# Mutating a minibinder against the Death on curing protein

The target is the bacterial Death on curing protein.

Target sequence: MSIWRWVDQHSLILLNDESLAEHGGASGLCDEGLLQSALARPRHLVAYGEPDLAELAAAYGIGIAKNHPFVDGNRRAAFLAVGLFLALNGWRLNVAQAEATLVMFDVAASTIDEEGFAAWIREHLKQR

Starting minibinder sequence: SDEDAREIVENIVEELREIRKKRRELIEELIEQGFDEEVVKLLLGLLSEFSWVFLILELLSKAF

Predicted starting complex, target first:
């Protein structure tokens, strides 16, 4: 039985558009299938294991950063997906803006793996 | 439900657009009064690429 509330595609696209409107970049998707695949990763973890909140959030972030489904803003979209997932499930990140910026560069550059990113999220979780 | 969460996000997006509009109007007014554009943008926190993302996350946290 799943107790998780999942990130929907439409919401993430809307949030990425707002991020791009402020900081620049072209809106839209390079490939809708790549976005759908990235958003399916956490559900697959539940189907084949017992992931915790941080592991599910990390799967969203890594999936979007790796699949690069948007024309622009994929690093920020990855972080937005993490944040939206946490909020839907009653949590938030408690982290300085500069530190989050740095970890998302590492995610995009593949210098932190999914397990490491999950550990980072777990260290910065705060329940609401 | 998915429809409830989507509706909340849509409302947040409308709020973000209003905030951006009001910030733009304030910046334009201050520049017209003779303030330095770069100083105004710095004080409003508009020079960081993740600043807007954090505002979005703040609103999401409050809404859910």
């Amino acid at each position: 039985m799943s107790i998780w509330r999942w990130v929907d595609q439409h919401s993430l696209i809307l949030l990425n558009d707002e991020s791009l409107a402020e900081h620049g970049g072209a809106s839209g998707l390079c490939d809708e299938g790549l976005l759908q695949s990235a958003l399916a990763r956490p559900r697959h973890l539940v189907a084949y294991g017992e992931p915790d909140l941080a592991e599910l959030a990390a799967a969203y972030g890594i999936g979007i950063a790796k699949n690069h489904p948007f024309v622009d803003g994929n690093r920020r979209a990855a972080f937005l997906a993490v944040g939206l997932f946490l909020a839907l499930n009653g949590w938030r990140l408690n982290v300085a803006q500069a530190e989050a910026t740095l970890v998302m560069f590492d995610v995009a550059a593949s210098t932190i793996d999914e397990e490491g990113f999950a550990a980072w999220i777990r260290e910065h979780l705060k329940q609401r | 439900s998915d429809e409830d969460a989507r509706e909340i996000v849509e409302n947040i997006v409308e709020e973000l657009r209003e905030i951006r509009k009001k910030r733009r109007e304030l910046i334009e007014e201050l520049i017209e009064q003779g303030f330095d554009e770069e100083v105004v943008k710095l004080l409003l926190g508009l020079l960081s690429e993740f600043s807007w993302v954090f505002l979005i996350l703040e609103l999401l946290s409050k809404a859910f």

All structures here are predicted, and each effect comes from comparing computed interfaces rather than from measurement.

Round 1. F54Y/I56P/K62R is predicted to be very harmful to the starting design. Binder Y54 keeps most of the phenylalanine's packing and adds hydrogen bonds to the backbone of target V95 and A96, while binder position 62 makes no lasting contact either way. The likelier culprit is I56P, which loosens the contact with target L80 and puts a helix-breaking proline inside the binder's third helix. The starting design is kept.

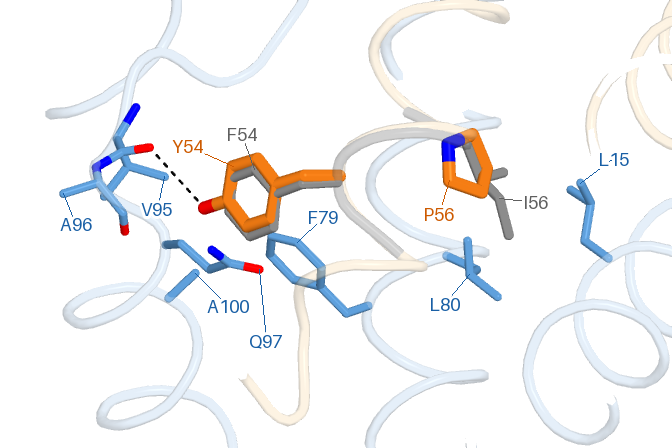
F54Y and I56P near target F79, L80, V95 and A96, with old side chains in gray, new ones in orange and target residues in blue. The close-ups each come from a single predicted structure, whose polar contacts are dashed; the text counts only contacts that most of the models share.

Round 2. L16E/E49K/S51Q is predicted to do great harm, leaving the binder without a reliable placement. In the starting design, binder L16 lies against target E18 and binder E49 forms a salt bridge with target R75. Both replacements would bring like charges together, so repulsion is a plausible cause, although S51Q cannot be excluded.

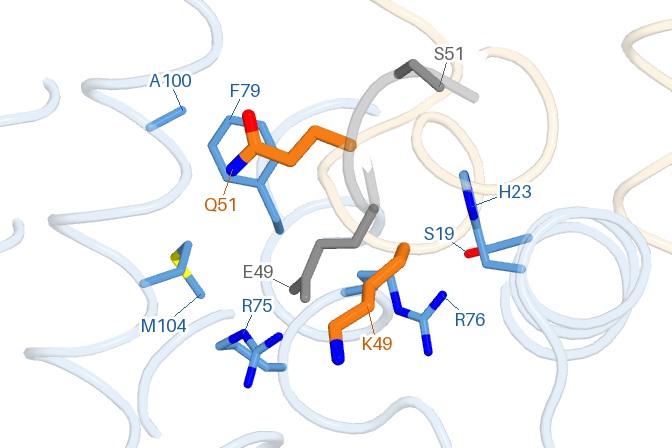
E49K and S51Q laid onto the earlier design's pose, near target H23, R75 and R76.

Round 3. E49P/F50Y/W52Y is predicted to be harmless, but offers no gain and is not kept. Binder P49 gives up the salt bridge to target R75 and rests against H23 and R76. Binder Y50 keeps the phenylalanine's partners, and Y52 still engages target E18 and E22. Exchanging one aromatic ring for another appears tolerable at both sites.

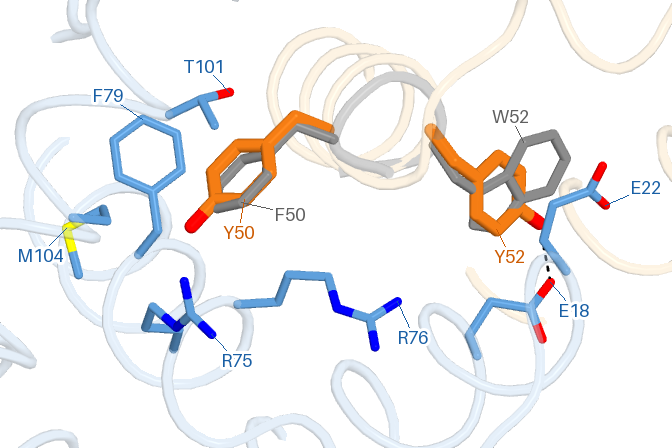
F50Y and W52Y among target E18, E22, R76, F79 and M104.

Round 4. For E10D/V13R/R20K, the prediction is severe harm, with no dependable bound arrangement. Beforehand, binder E10 hydrogen-bonds to target H10, binder V13 sits against target L14 and E18, and binder R20 pairs with that same glutamate. A long, charged arginine may fit poorly in the valine's space, and the shorter residues at 10 and 20 may fail to reach their partners.

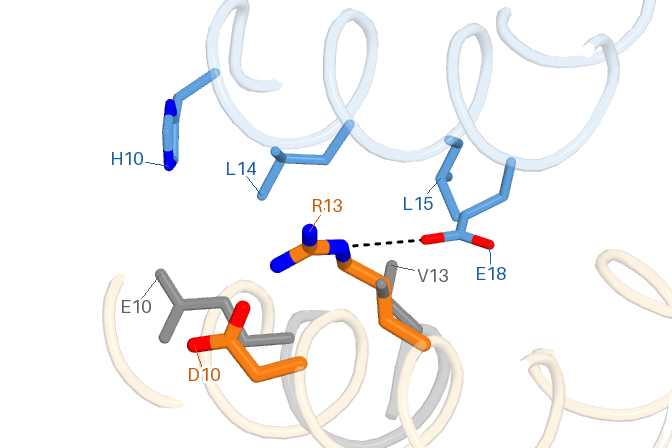
V13R and E10D beside target H10, L14, L15 and E18.

Round 5. R6K/E49D comes out as harmless in the prediction, and the starting design stays. Binder K6 still touches target D8 but loses the salt bridge to it and the contact with H10. Binder D49 preserves the pairing with target R75 despite its shorter reach. The salt bridge at binder position 6 therefore looks dispensable.

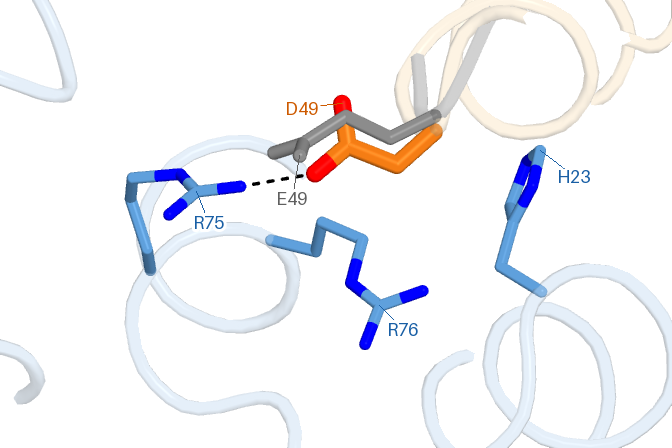
E49D with target H23, R75 and R76.

Round 6. R6Q/R17P is predicted to make little difference and is set aside. Binder Q6 rests on target D8, while P17 loses the arginine's salt bridge to target E18. Elsewhere, binder S48 gains a hydrogen bond to target T101. A proline within a helix is usually costly, and the contacts do not clearly explain why this one is tolerated.

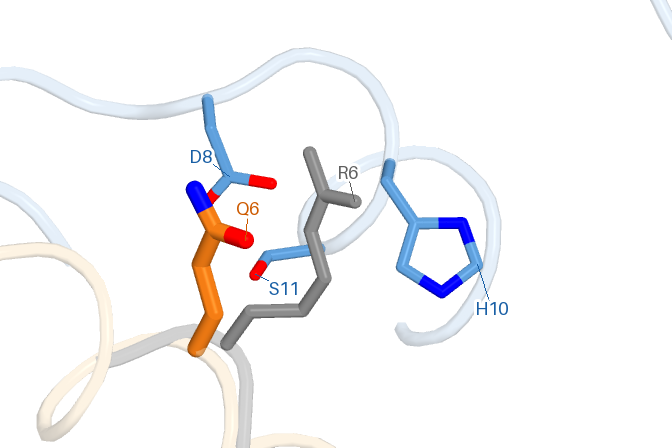
R6Q next to target D8, H10 and S11.

Round 7. F50V/K62Y/F64W is predicted to be strongly harmful, and the binder's position becomes uncertain. In the starting design, binder F50 nestles among target R76, F79, T101 and M104, and binder F64 covers target A87 and L88. Valine may leave the first site underfilled when no neighbor changes to compensate, or tryptophan may crowd the second. Neither effect can be separated from K62Y.

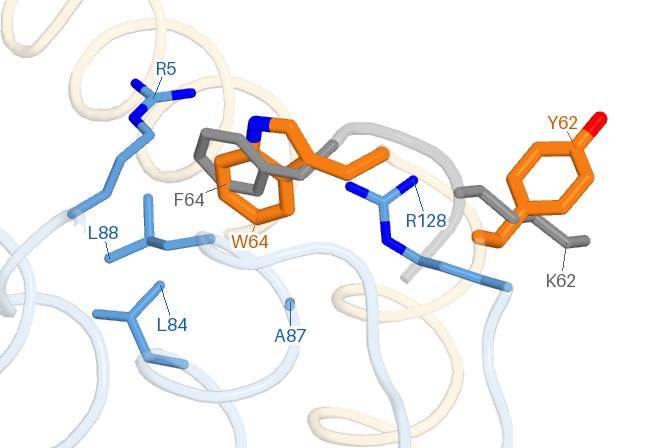
F64W and K62Y near target L84, A87, L88 and R128.

Round 8. E10N/S48P is expected to be harmless, though no improvement. The binder loses its hydrogen bonds from E10 to target H10 and from S48 to target Q97. In return, binder E49 pairs with target R76 and binder S51 bonds to target H23. These polar contacts seem able to substitute for one another, and the starting design remains the best design so far.

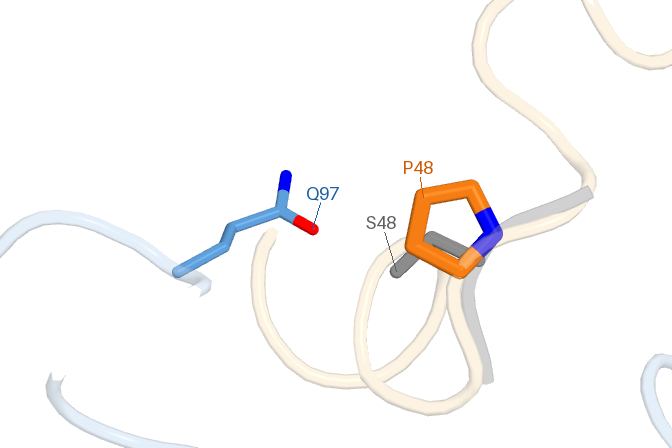
S48P beside target Q97.

Round 9. With R17V/V53A, the predicted effect is very harmful. Binder V17 cannot form the salt bridge to target E18, and binder A53 still touches target F79 and L80 but no longer reaches R76. Since losing the same bridge is tolerated in round 6, suspicion falls mainly on the reduced hydrophobic bulk at position 53.

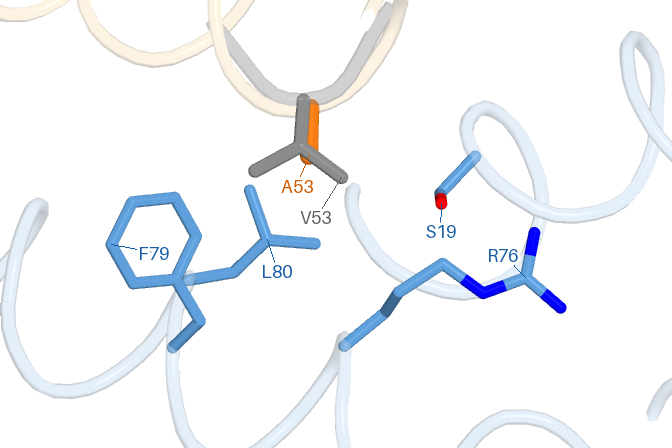
V53A among target S19, R76, F79 and L80.

Round 10. F50Y/S61N/K62R is predicted to be neutral and is not carried forward. Binder Y50 stays against target R76, F79 and T101, this time without M104. Binder N61 keeps the contact with target R92 and the backbone hydrogen bond to R128, while binder R62 finds no stable partner. This suggests that K62R is not the main problem in round 1.

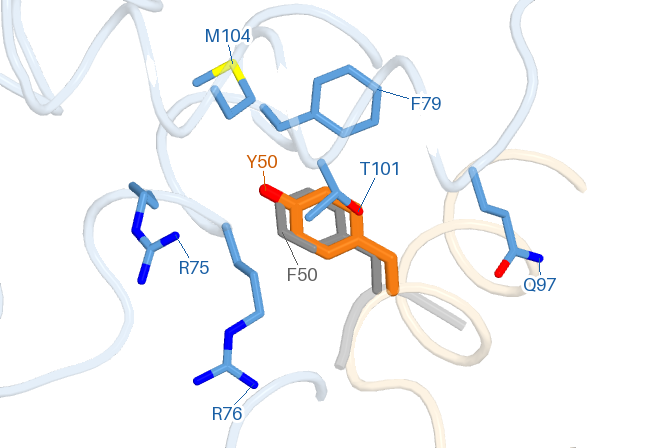
F50Y surrounded by target R76, F79, T101 and M104.

Round 11. R20N/E49T is predicted to be highly harmful, and no trustworthy complex emerges. The mutations remove two salt bridges, from binder R20 to target E18 and from binder E49 to target R75. Round 3 tolerates losing the second, so the cause may be the loss of R20, or a poor fit of branched threonine in the binder's loop.

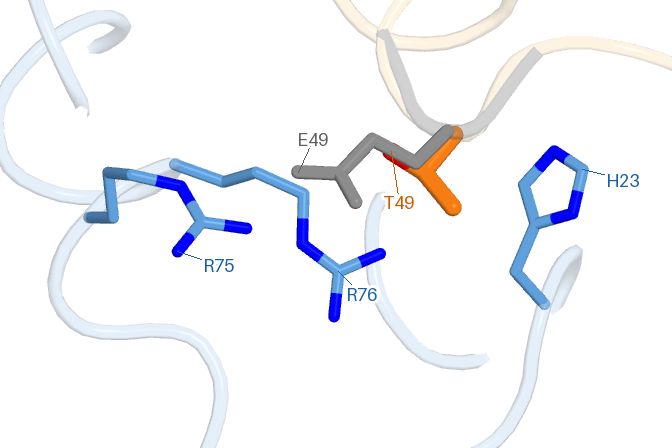
E49T near target H23, R75 and R76.

Round 12. R6I/F50W is predicted to be helpful, and both mutations enter the best design so far. Binder W50 retains target R76, F79, T101 and M104 as partners, and its larger ring also reaches R75 and Q97. Binder I6 merely touches target D8, and binder E49 loses its bridge to target R75. Broader packing by tryptophan is the likelier source of the gain, although the two mutations are not tested apart.

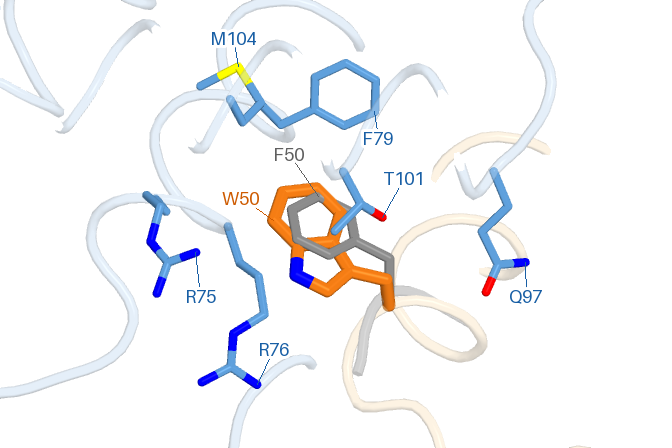
F50W with target R75, R76, F79, Q97, T101 and M104.

Round 13. E49P/F64L, made on the R6I/F50W design, is predicted to be harmless and is not adopted. Binder P49 keeps contact with target H23 but drops the glutamate's salt bridge to R76. Binder L64 covers target A87 and L88 and keeps the backbone hydrogen bond to R128, so this terminal position apparently does not require an aromatic ring.

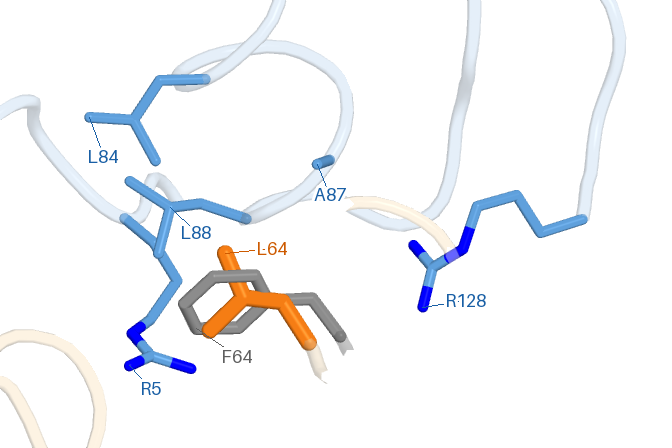
F64L near target L84, A87, L88 and R128.

Round 14. L47F/V53L/F54T is harmful, according to the prediction. Binder L53 keeps the valine's partners, and F47 has no consistent contact with the target. The clearest loss is at binder position 54, where phenylalanine lies against target F79, V95, Q97 and A100 but threonine only grazes Q97. Uncovering that largely nonpolar patch probably contributes.

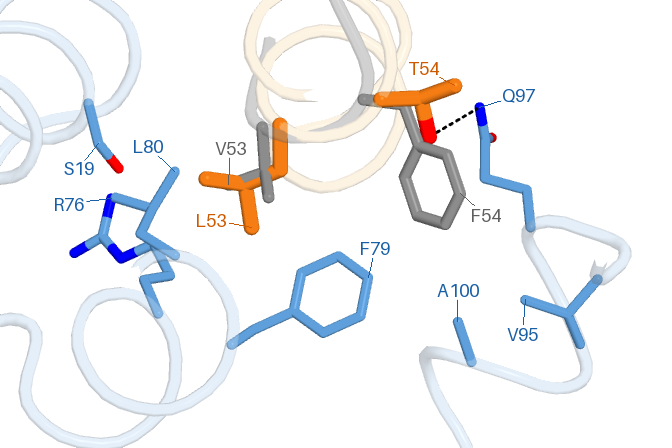
V53L and F54T among target R76, F79, L80, V95, Q97 and A100.

Round 15. E49T/L60P is predicted to be severely harmful, and the binder cannot be placed with confidence. In the best design so far, binder L60 contacts target L15 and L84, and proline would probably both shrink that contact and distort the third helix. E49T also removes a bridge to target R76 and appears in round 11 too, so it may share the blame.

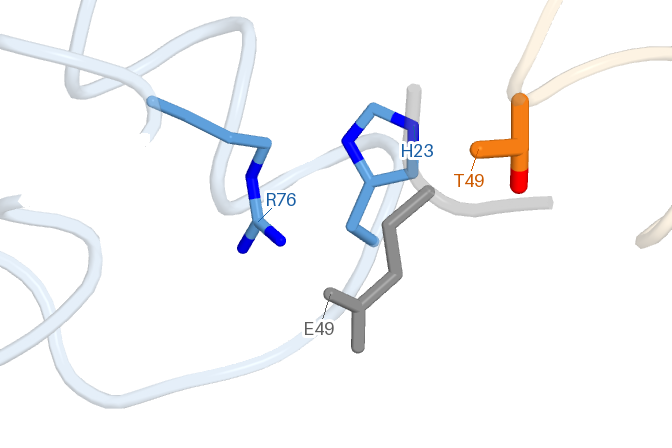
E49T beside target H23 and R76.

Round 16. R17L/L47F has a harmful predicted effect. Binder L17 only brushes target E18, and binder V13 loses its packing against target L14 and E18, suggesting a shift of the first helix. Binder F47 again has no settled partner. Because R17P is tolerated earlier, the missing salt bridge alone is a weak explanation, and L47F may carry a cost that its contacts do not reveal.

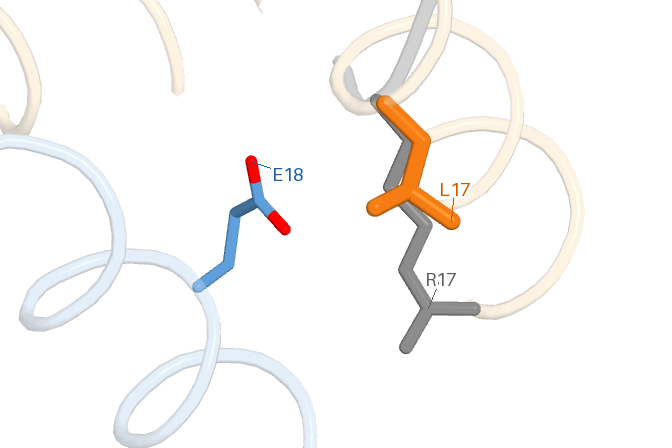
R17L next to target E18.

Round 17. L16N/W52Y is predicted to be harmful, leaving R6I/F50W as the best design so far. Binder N16 still touches target E18, and binder Y52 meets target E18, S19 and E22 just as in the harmless round 3. These contacts do not account for the decline. One possibility is that asparagine, a poorer helix former than leucine, unsettles the binder's first helix.

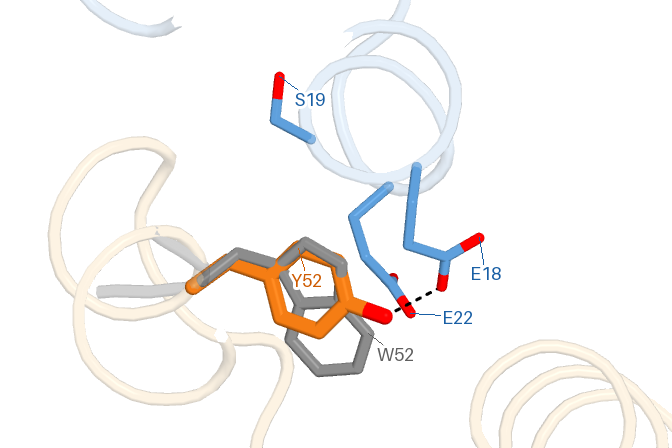
W52Y with target E18, S19 and E22.

Round 18. A5V/W50N/V53L is predicted to be helpful, and all three mutations are carried forward. Binder N50 trades the tryptophan's broad packing for hydrogen bonds to target R76 and T101. Binder L53 leaves target F79, picks up M104 and makes a backbone hydrogen bond to H23, while binder V5 settles against target L88. Leucine does not reach M104 in round 14, where W50 is present, so the smaller asparagine may make room for it. No single mutation can be credited.

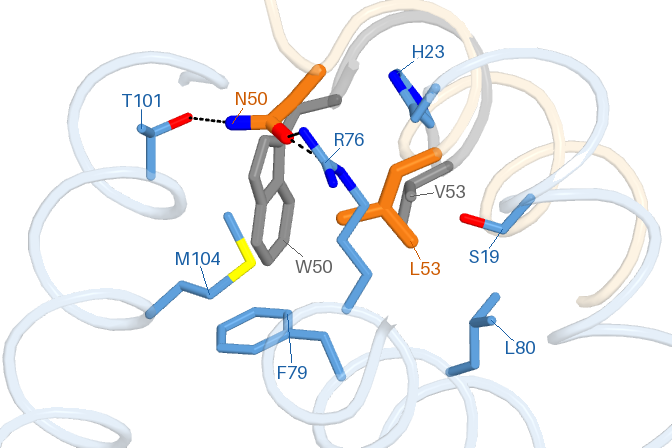
W50N and V53L among target H23, R76, F79, L80, T101 and M104.

Round 19. I6E/L53V, applied to this new design, is predicted to be very harmful and is discarded. Binder E6 places a negative charge close to target D8. Binder V53 regains target F79 but loses M104 and the backbone bond to H23, now without a large ring at binder position 50 to compensate. Charge repulsion and an underfilled site could both contribute.

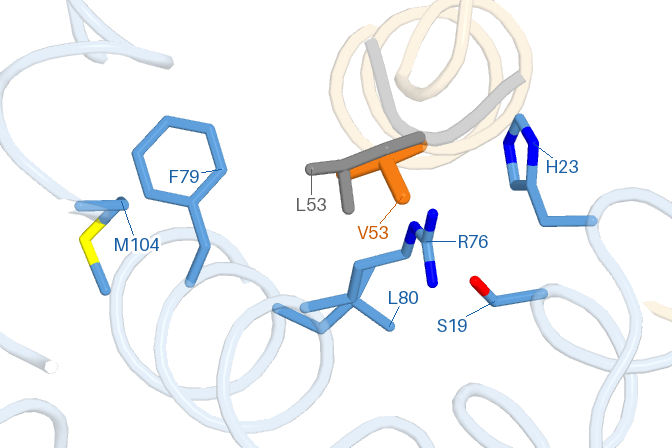
L53V near target H23, R76, F79, L80 and M104.

The best design overall comes from round 18. It carries A5V/R6I/F50N/V53L relative to the start, is predicted to be the better binder of the two, and has a confidently modelled interface.

Final sequence: SDEDVIEIVENIVEELREIRKKRRELIEELIEQGFDEEVVKLLLGLLSENSWLFLILELLSKAF

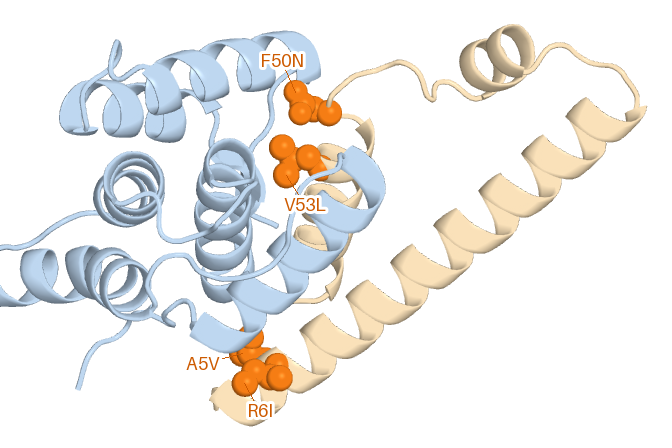
The whole final complex, with the target in pale blue, the binder in pale orange and the side chains that differ from the start as orange spheres.

Against this target, the predictions favor a binder whose third helix and tail present a continuous hydrophobic face. Binder L53, I56 and L57 gather around target L80, binder F54 covers target Q97 and A100, and binder L60 meets target L15 and L84. At binder position 64, either phenylalanine or leucine can cover target A87 and L88. The site around target R76, T101 and M104 accepts an aromatic residue at binder position 50 beside V53 or, in the best design, a hydrogen-bonding N50 beside the larger L53.

On the polar side, the favored design faces target E18 and E22 with binder R17, R20 and R23, alongside L16 and an aromatic hydrogen-bond donor at 52. R20 looks safer to keep than R17, although it is only ever changed together with other residues. Binder position 6 tolerates basic or uncharged side chains, and position 49 accepts glutamate, aspartate or proline.

The predictions disfavor designs with proline at binder position 56 or 60, reduced bulk at 53 or 54, or like charges facing the target, as with glutamate at 6 or 16 and lysine at 49. Threonine at 49 and phenylalanine at 47 also appear only in harmful combinations. Since every round changes several residues, each of these preferences remains an inference about mutations acting together.